# Reading a nanobody interface with a DUF4357 protein

The target was a DUF4357 domain-containing protein from Micrococcaceae, and the sequence used may be one domain of it.

Target sequence: MNESSPAKGTTYYFRHRSCEMEGRLVGEQMLVAARSSARAAARPGAPETILSRRDRLISDGVAEVLGDRFVLKQDHIFTGPGLAVDLMNGGHVREPLKLWRDADGTSLHDIRTNE

The binder was a nanobody, numbered here sequentially along its chain, as is the target.

Starting design: QVQLVETGGGLVQAGGSLRLSCAASGNSFILDLMGWYRQAPGKQRELVAAIDIPGDTNYADSVQGRFTISRDNAKNAVYLQMNSLTPEDTAVYFCNAIYVKRGRDSDVYQYWGQGTQVTVSS

In silico complex, binder last:
């Protein structure tokens, strides 16, 4: 496989239950921007995998806890927009692609279904 | 010039196992995300598994519990251990990697391998 060119994507925003993220969709992955944040405490009943993933982001210097917020210190690529929500929200969110919206308010769900 | 080279594909009986390997070369930087996609004839390419630098993983539902992704950051490599294979796993498997060149406006580079055929006979 040959080298690839840089990719730029449409910016999407997720603002739900104190979770505030900005990201760009790159193929099936979501690059979430630095300073995106959510509550430091994970949701009640969050799976152990979510808790351990958050801990690893902190120990690797990718994220930090500032007061009651969990904050990305650098841009971070997630394998998909739903996984980004689960990790940043600290628990599952139903139909997260309907909550990722571009600047015009169009959801990622609507964009993908109209392609 | 980043290049991804897959090895380990082939023909295997149902219930069998295969291990795919992918090595990256031509980069001085660690790849932010490495993973495997697959494409069966007449179907869209789908994510199989992905792993980030800390080792957090994501699997397609159809392979959860049967496939294990791992990476060796020092060797710039990613692996996919595929157990309990079924004919539905037959596809071309592609290595994929993402590098995020961070800056004021981060650039994202995506790389693909040439693909390796996995065929599972009943």
């Amino acid at each position: 496989m040959n080298e690839s060119s840089p990719a730029k994507g449409t910016t999407y925003y997720f603002r739900h239950r104190s979770c505030e993220m900005e990201g760009r969709l790159v193929g099936e992955q979501m690059l979430v921007a630095a300073r995106s944040s959510a509550r430091a405490a994970a949701r009640p009943g969050a799976p152990e995998t979510i808790l351990s993933r958050r801990d690893r982001l902190i120990s690797d210097g990718v994220a930090e806890v500032l007061g009651d917020r969990f904050v990305l210190k650098q841009d971070h690529i997630f394998t998909g927009p739903g996984l980004a929500v689960d990790l940043m929200n600290g628990g599952h969110v139903r139909e997260p692609l309907k909550l990722w919206r571009d600047a015009d308010g169009t959801s990622l769900h609507d964009i993908r279904t109209n392609e | 010039q980043v290049q991804l080279v897959e090895t380990g594909g082939g023909l295997v009986q149902a219930g069998g196992s295969l291990r795919l390997s992918c090595a990256a070369s031509g980069n001085s930087f660690i790849l932010d995300l490495m993973g495997w996609y697959r494409q069966a004839p007449g179907k869209q390419r789908e994510l199989v598994a992905a792993i980030d630098i800390p080792g957090d993983t994501n699997y397609a539902d159809s392979v959860q519990g049967r496939f294990t992704i791992s990476r060796d950051n020092a060797k710039n490599a990613v692996y996919l251990q595929m157990n309990s294979l079924t004919p539905e796993d037959t596809a071309v498997y592609f290595c994929n990697a993402i590098y995020v060149k961070r800056g004021r406006d981060s650039d994202v580079y995506q790389y693909w391998g040439q693909g390796t055929q996995v065929t599972v006979s009943s």

The site on the target spanned an N-terminal loop around Pro6, strands carrying Arg24, Val26, Gln29, Leu31 and Ile77, loop residues Asp75 and Thr79, and a helical stretch with Arg53, Arg56 and Asp60. Structures and outcomes were computed rather than measured, so every verdict on binding rests on a predicted interface score. Each mutant altered the binder and was compared with the current lead, initially the starting design.

## CDR1 and CDR3 against the strands and N-terminal loop

Leu33 to Tyr in CDR1, together with Asp105 to Phe in CDR3, ranked worse. Leu33 had rested on the target's Gln29, Ile77 and Thr79, whereas the larger, flatter tyrosine missed Ile77. Asp105 had only grazed target Lys8, and phenylalanine found no lasting partner. The backbone hydrogen bond from binder Val108 to target Ala7 also disappeared. Neither substitution could be blamed alone.

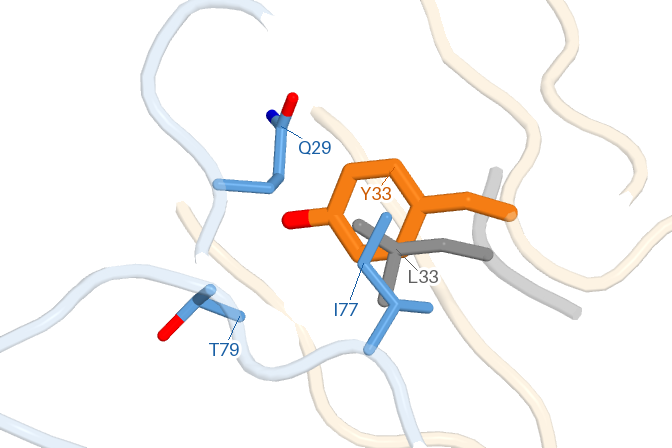
Leu33 to Tyr near target Gln29, Ile77 and Thr79, with the old side chain in gray, the new one in orange and target residues in blue. Dashes in these pictures mark polar contacts in a single prediction; the text counts only contacts that most of the models share.

Gln110 to Glu in CDR3 left the ranking about unchanged. Glutamine had brushed the target's Val26 and Gln29, and glutamate brushed Glu3 and Ser4 instead. With so little contact either way, the added charge probably had little to act on.

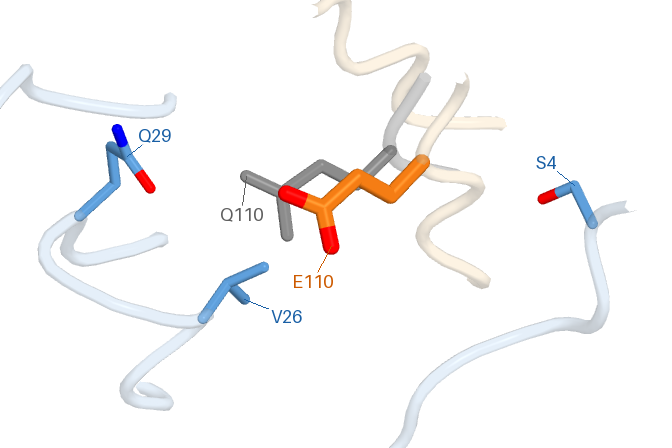
Gln110 to Glu, with target Ser4, Val26 and Gln29.

Ser106 to Tyr, also in CDR3, brought a large predicted loss. Serine had nestled against target Asp75, hydrogen bonding to it and making a backbone hydrogen bond to target Arg24. The model could not place the mutant reliably, so its contacts were unknown. A plausible inference is that a snug site for a small hydroxyl could not hold an aromatic ring.

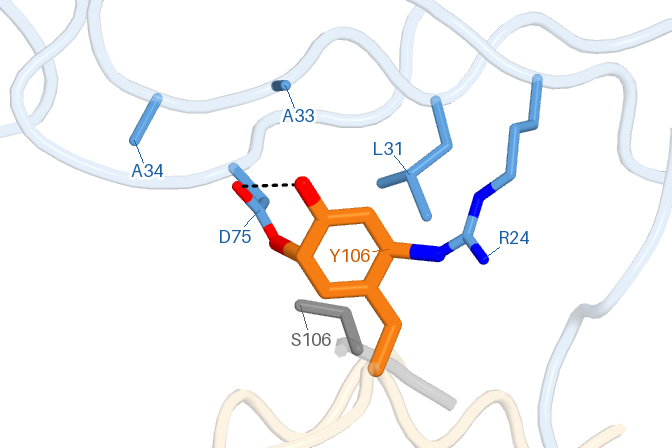
Ser106 to Tyr, with target Arg24, Leu31, Ala33, Ala34 and Asp75.

With Tyr109 to Leu in CDR3, the predicted effect was neutral. The ring had lain on the target's Ser5 and Pro6, while leucine only skimmed Glu3, Ser4 and Ser5. Binder Val108 lost its backbone bond to target Ala7, and binder Pro54 gained one to target Arg56. The ring appeared dispensable, although these shifts may have offset each other.

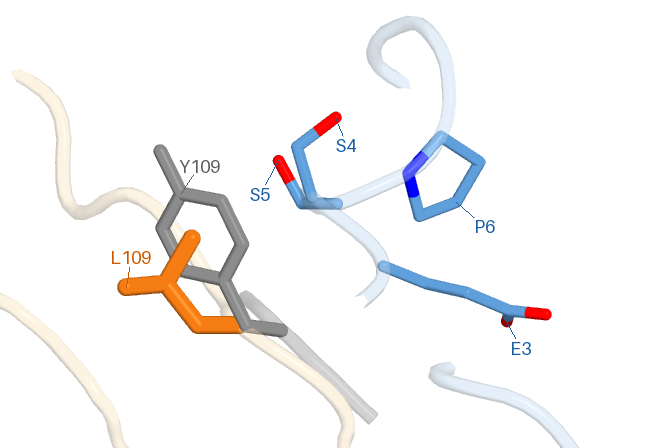
Tyr109 to Leu, with target Glu3, Ser4, Ser5 and Pro6.

The neighbouring substitution, Val108 to Gln, ranked about level with the current lead. Valine had covered target Val26 and paired its backbone with Ala7. Glutamine kept the Val26 contact and traded the backbone pairing for a hydrogen bond to target Arg24. The position seemed to tolerate a polar side chain that could still lie against the strand.

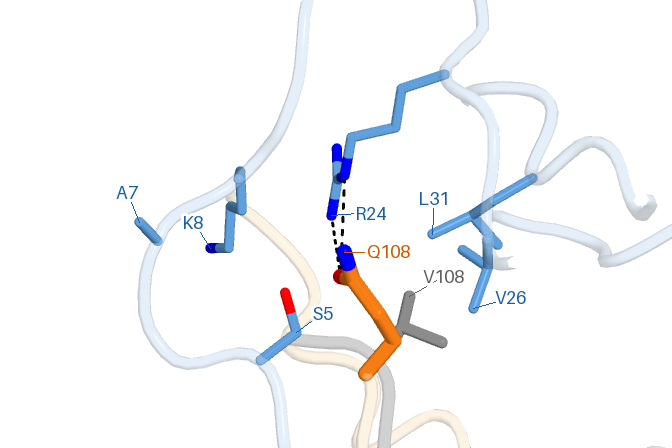
Val108 to Gln, with target Ser5, Ala7, Lys8, Arg24, Val26 and Leu31.

Leu33 to Tyr, now paired with Ile98 to Leu in CDR3, was neither superior nor inferior by the score. Tyr33 retained only target Gln29, while Leu98 touched target Gln29 and Ile77 just as its isomer had. Binder Val100 also slipped off Ile77. The contacts did not explain why this thinner packing carried no predicted cost.

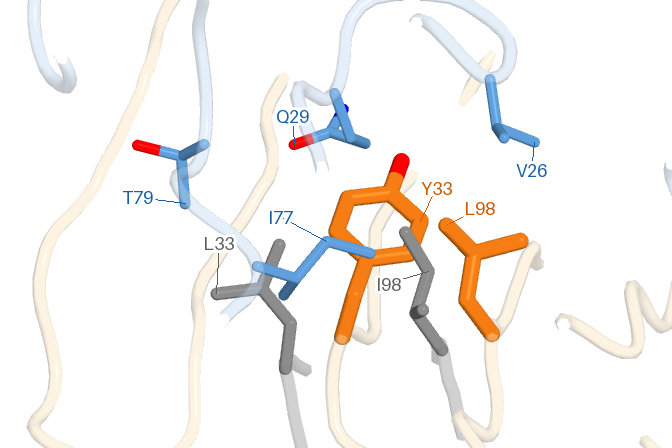
Leu33 to Tyr and Ile98 to Leu, with target Val26, Gln29, Ile77 and Thr79.

Tyr111 to Phe, at the end of CDR3, made no appreciable difference to the prediction. Tyrosine had scarcely reached target Ser4, and phenylalanine settled against target Asn2. The hydroxyl was apparently doing little at this edge. With no mutant yet ahead, the starting design remained the current lead.

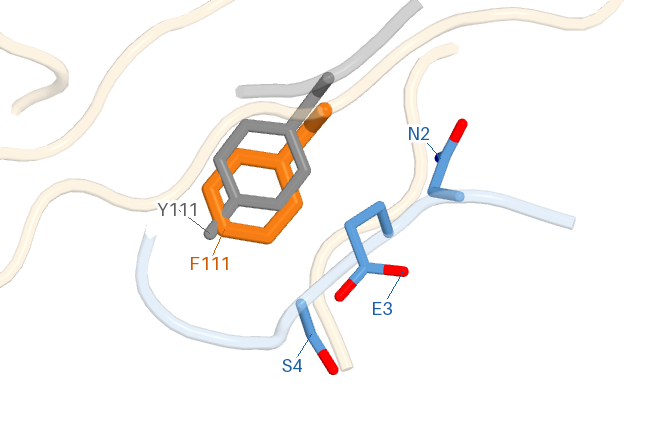
Tyr111 to Phe, with target Asn2, Glu3 and Ser4.

## CDR2 and CDR3 among the charged residues

Pro54 to Asp in CDR2, combined with Asp107 to Glu in CDR3, gave a predicted gain and became the current lead. Like proline, Asp54 lay against target Arg56, now offering it an opposite charge, though it also came near the like-charged target Asp60. Glu107 stayed on target Pro6 without the salt bridge that aspartate had made to Lys8. Binder Trp112 gained a backbone pairing with target Met1. Charge complementarity with Arg56 may have helped, but the two substitutions were not separated.

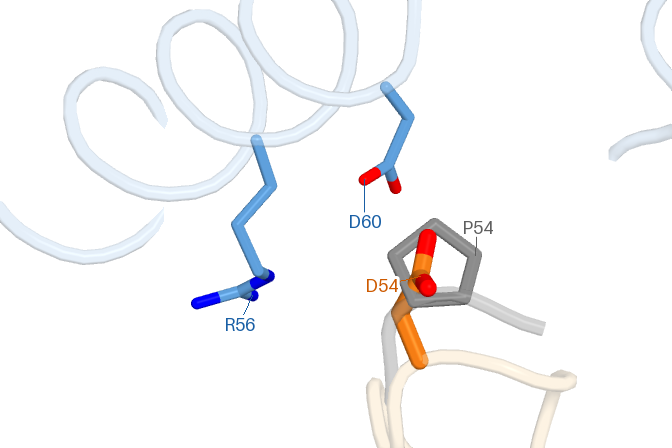
Pro54 to Asp, with target Arg56 and Asp60.

Ser106 to Gly made the new lead less likely to bind, by the model. Serine's hydrogen bonds to target Arg24 and Asp75 gave way to glancing contacts, and binder Arg102 lost its bond to the Asp75 backbone. Glycine lacks the hydroxyl and loosens a loop. Taken with the tyrosine result, this suggested that the site needed a side chain both small and able to hydrogen bond.

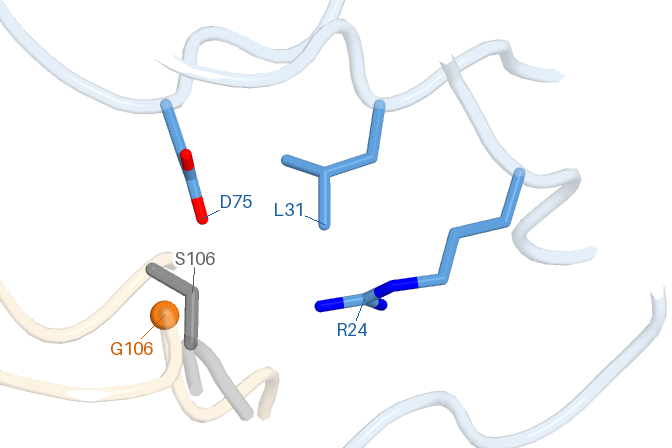
Ser106 to Gly, with target Arg24, Leu31 and Asp75.

Lengthening a CDR2 acid, Asp56 to Glu, had a neutral predicted effect. In the current lead, aspartate formed salt bridges with the target's Arg53 and Arg56. Glutamate kept the bridge and packing with Arg53 but not the bridge to Arg56, which therefore seemed expendable.

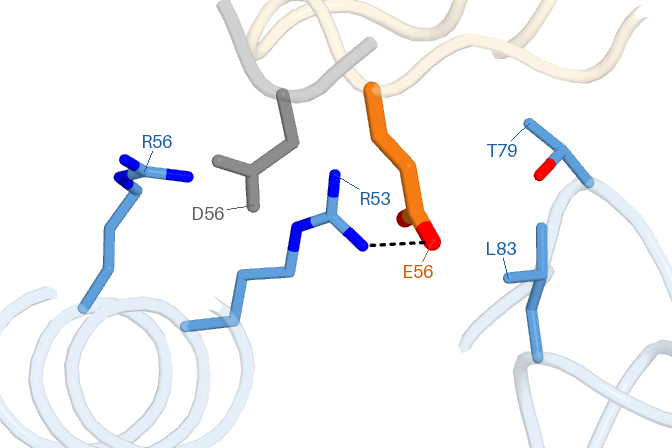
Asp56 to Glu, with target Arg53, Arg56, Thr79 and Leu83.

For Glu107 to Tyr in CDR3, the predicted effect was negative. Both side chains leaned on target Pro6, but the neighbours suffered: binder Ser106 and Val108 lost their backbone bonds to target Arg24 and Ala7, and binder Tyr109 left target Ser5. The ring may have displaced this stretch of loop, at a cost that new packing elsewhere did not cover.

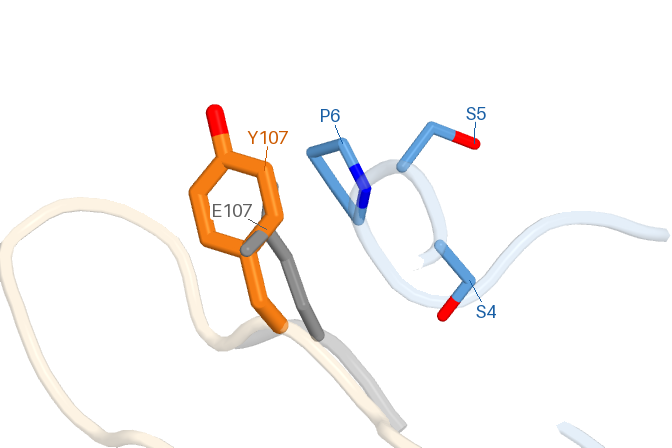
Glu107 to Tyr, with target Ser4, Ser5 and Pro6.

## The patch around target Ile77 and its surroundings

Leu33 to Tyr, made alone in the current lead, ranked far worse. Leucine had spanned the target's Gln29, Ile77 and Thr79, and the mutant yielded no trustworthy binding geometry. Tyrosine had missed Ile77 in both earlier pairings, which suggested an awkward fit. Since the pairing with Leu98 had been neutral, the penalty evidently depended on the surrounding sequence.

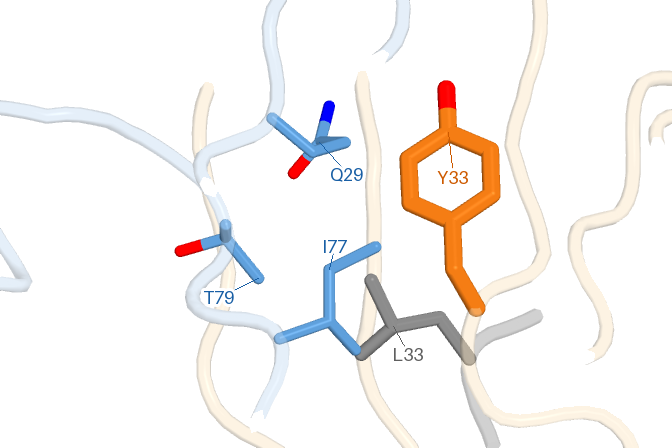
Leu33 to Tyr, with target Gln29, Ile77 and Thr79.

Ile98 to Pro with Tyr111 to Thr, near opposite ends of CDR3, produced a large predicted loss. Pro98 still touched target Gln29 and even added Ile77, while Thr111 largely gave up the ring's packing on target Asn2. Binder Tyr37 lost its hydrogen bond to target Gln29, and binder Asn58 its packing on target Thr79 and Leu83, though new polar contacts arose elsewhere. Proline restricts the backbone and removes an amide hydrogen, so it may have distorted the loop's base, but threonine could have contributed too.

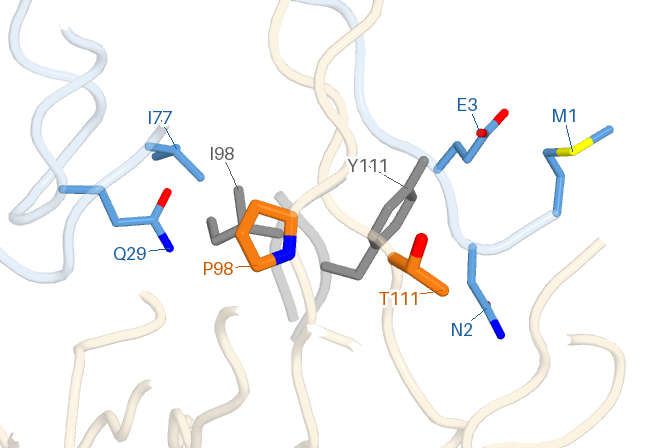
Ile98 to Pro and Tyr111 to Thr, with target Met1, Asn2, Glu3, Gln29 and Ile77.

Asp56 to Gln and Asn58 to Glu, both in CDR2, together ranked about the same as the current lead. Gln56 replaced the salt bridges with a hydrogen bond to target Arg53 and still lay against it. Glu58 reproduced asparagine's hydrogen bond to target Thr79 and its packing on Thr79 and Leu83. A charge at position 56 thus seemed optional, at least with another acid nearby.

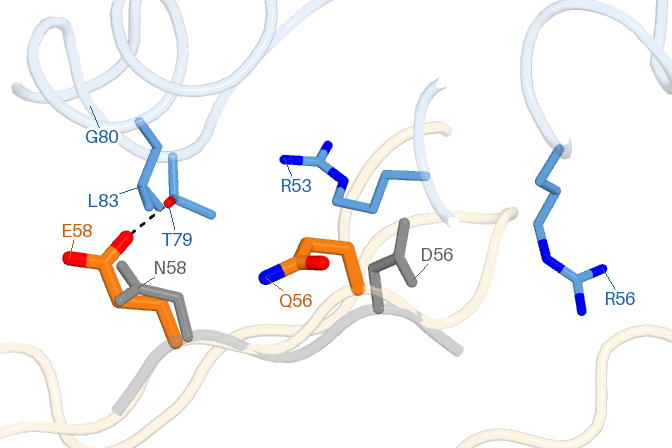
Asp56 to Gln and Asn58 to Glu, with target Arg53, Arg56, Thr79, Gly80 and Leu83.

Two conservative CDR3 substitutions, Val100 to Ile and Glu107 back to Asp, were jointly inferior by the score. Ile100 covered target Leu31 and Ile77 as valine had, and Asp107 remained on target Pro6. Elsewhere, binder Tyr37 and Ile98 both let go of target Gln29, while Ile98 regained Ile77. The result was compatible with a preference for glutamate at 107, but the extra methyl group at 100 could equally have been responsible.

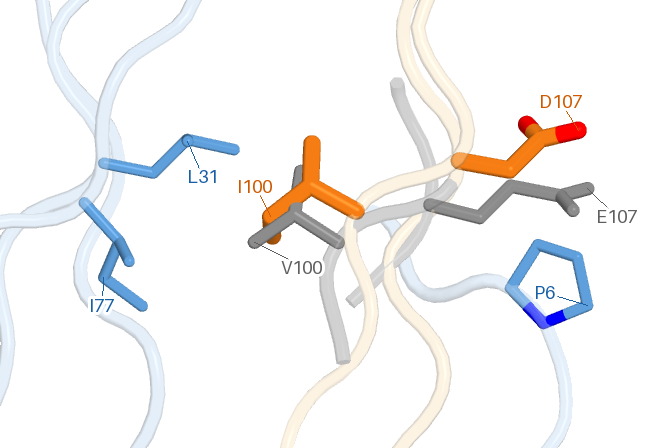
Val100 to Ile and Glu107 to Asp, with target Pro6, Leu31 and Ile77.

Leu33 to Ile in CDR1, with Asp105 to Tyr in CDR3, ranked better and was carried forward. Isoleucine preserved the packing on target Gln29, Ile77 and Thr79, and Tyr105, like aspartate, had no consistent partner. New packing joined binder Asp32 to target Ile77, framework Leu47 to target Glu28, and binder Ile98 to target Val26, although hydrogen bonds to target Gln29, Arg24 and Ala7 were lost. A subtly reseated interface may explain the gain, which could not be assigned to either substitution.

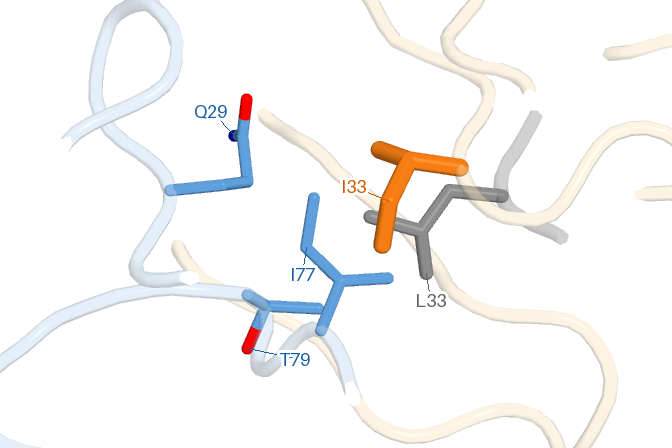
Leu33 to Ile, with target Gln29, Ile77 and Thr79.

Asp32 to Glu in CDR1 had a positive predicted effect, and this mutant became the current lead. Both acids rested on target Ile77, but glutamate's extra methylene offers more nonpolar surface to such a neighbour. The visible gains were in CDR3: Tyr105 now lay against target Arg24 and hydrogen bonded to it, and Ser106 recovered its backbone bond to that arginine. The longer side chain may have acted indirectly, by adjusting how the nanobody sat.

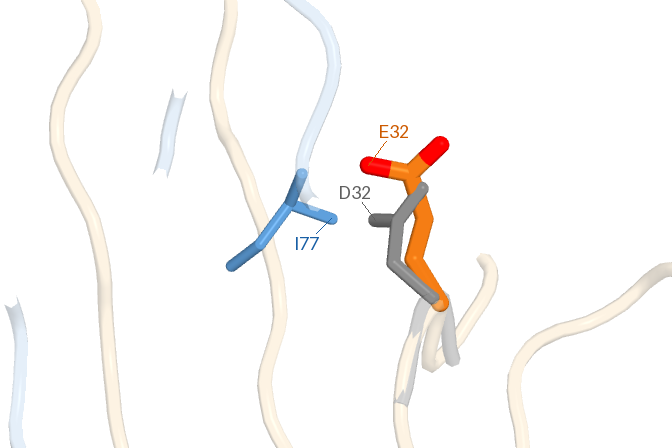
Asp32 to Glu, with target Ile77.

## CDR2 against the target's helix

Asp54 to Tyr with Gly55 to Asp gave no clear predicted gain or loss. Aspartate had held target Arg56 through packing and a backbone hydrogen bond. Tyrosine spread across the target's Arg53, Arg56, Leu57 and Asp60, replacing the like-charge approach to Asp60 with a hydrogen bond. Position 55 stayed unengaged. However, binder Tyr105 left target Arg24 and binder Asn58 left target Leu83, perhaps cancelling the benefit of the broader contact.

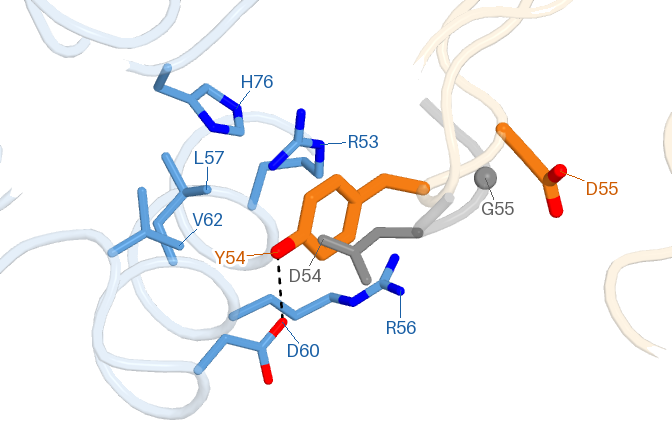
Asp54 to Tyr and Gly55 to Asp, with target Arg53, Arg56, Leu57, Asp60, Val62 and His76.

Asp54 to Val with Asp56 to Ser was less likely to bind, by the model. Val54 touched target Arg53 and Arg56 but lacked the backbone bond to Arg56, and Ser56 reduced the Arg53 salt bridge to a hydrogen bond. Binder Tyr105 again left target Arg24. Each aspartate had been replaced before without penalty, but in mutants that added an acid nearby, so a net loss of negative charge facing the arginines was a plausible cause.

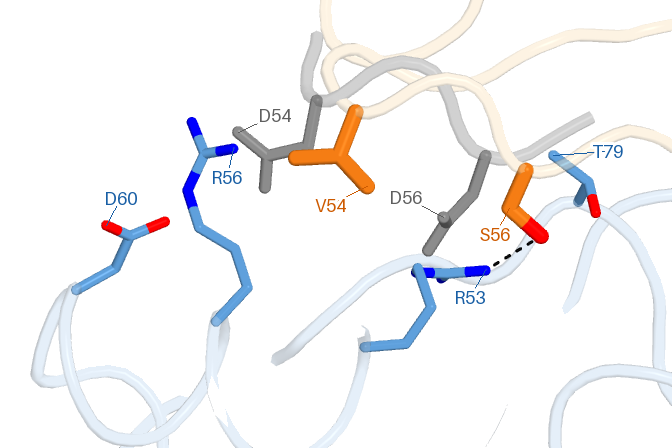
Asp54 to Val and Asp56 to Ser, with target Arg53, Arg56, Asp60 and Thr79.

## What the target wants from a binder

The best design carried Glu32, Ile33, Asp54, Tyr105 and Glu107 in place of the starting residues. It ranked far better than the starting design, and its interface was predicted with confidence.

Final design: QVQLVETGGGLVQAGGSLRLSCAASGNSFILEIMGWYRQAPGKQRELVAAIDIDGDTNYADSVQGRFTISRDNAKNAVYLQMNSLTPEDTAVYFCNAIYVKRGRYSEVYQYWGQGTQVTVSS

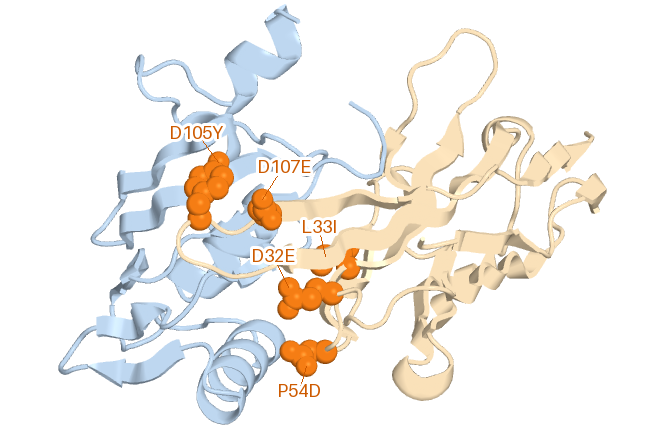
The whole final complex, with the target in pale blue, the binder in pale orange and side chains that differ from the start as orange spheres.

The predictions favored compact aliphatic side chains over the target's Gln29, Leu31, Ile77 and Thr79, supplied by binder Ile33, Ile98 and Val100, with glutamate rather than aspartate at binder position 32. At target Arg24 and Asp75, they favored the small hydroxyl of binder Ser106, flanked in the best design by Tyr105 on Arg24 and Arg102 on the Asp75 backbone. Along the target's N-terminal loop, binder Glu107 lay on Pro6 and Val108 paired with Ala7, while positions 108 to 111 each accepted a single replacement. Opposite target Arg53 and Arg56, the predictions favored an acidic CDR2, with some freedom in where the charges sat, and a polar residue at binder position 58 reaching target Thr79.

The predictions argued against tyrosine or glycine at binder position 106, tyrosine at 107 and, in most settings, tyrosine at 33. They also disfavored removing both acids at 54 and 56 together, combining Ile100 with Asp107, and combining Pro98 with Thr111.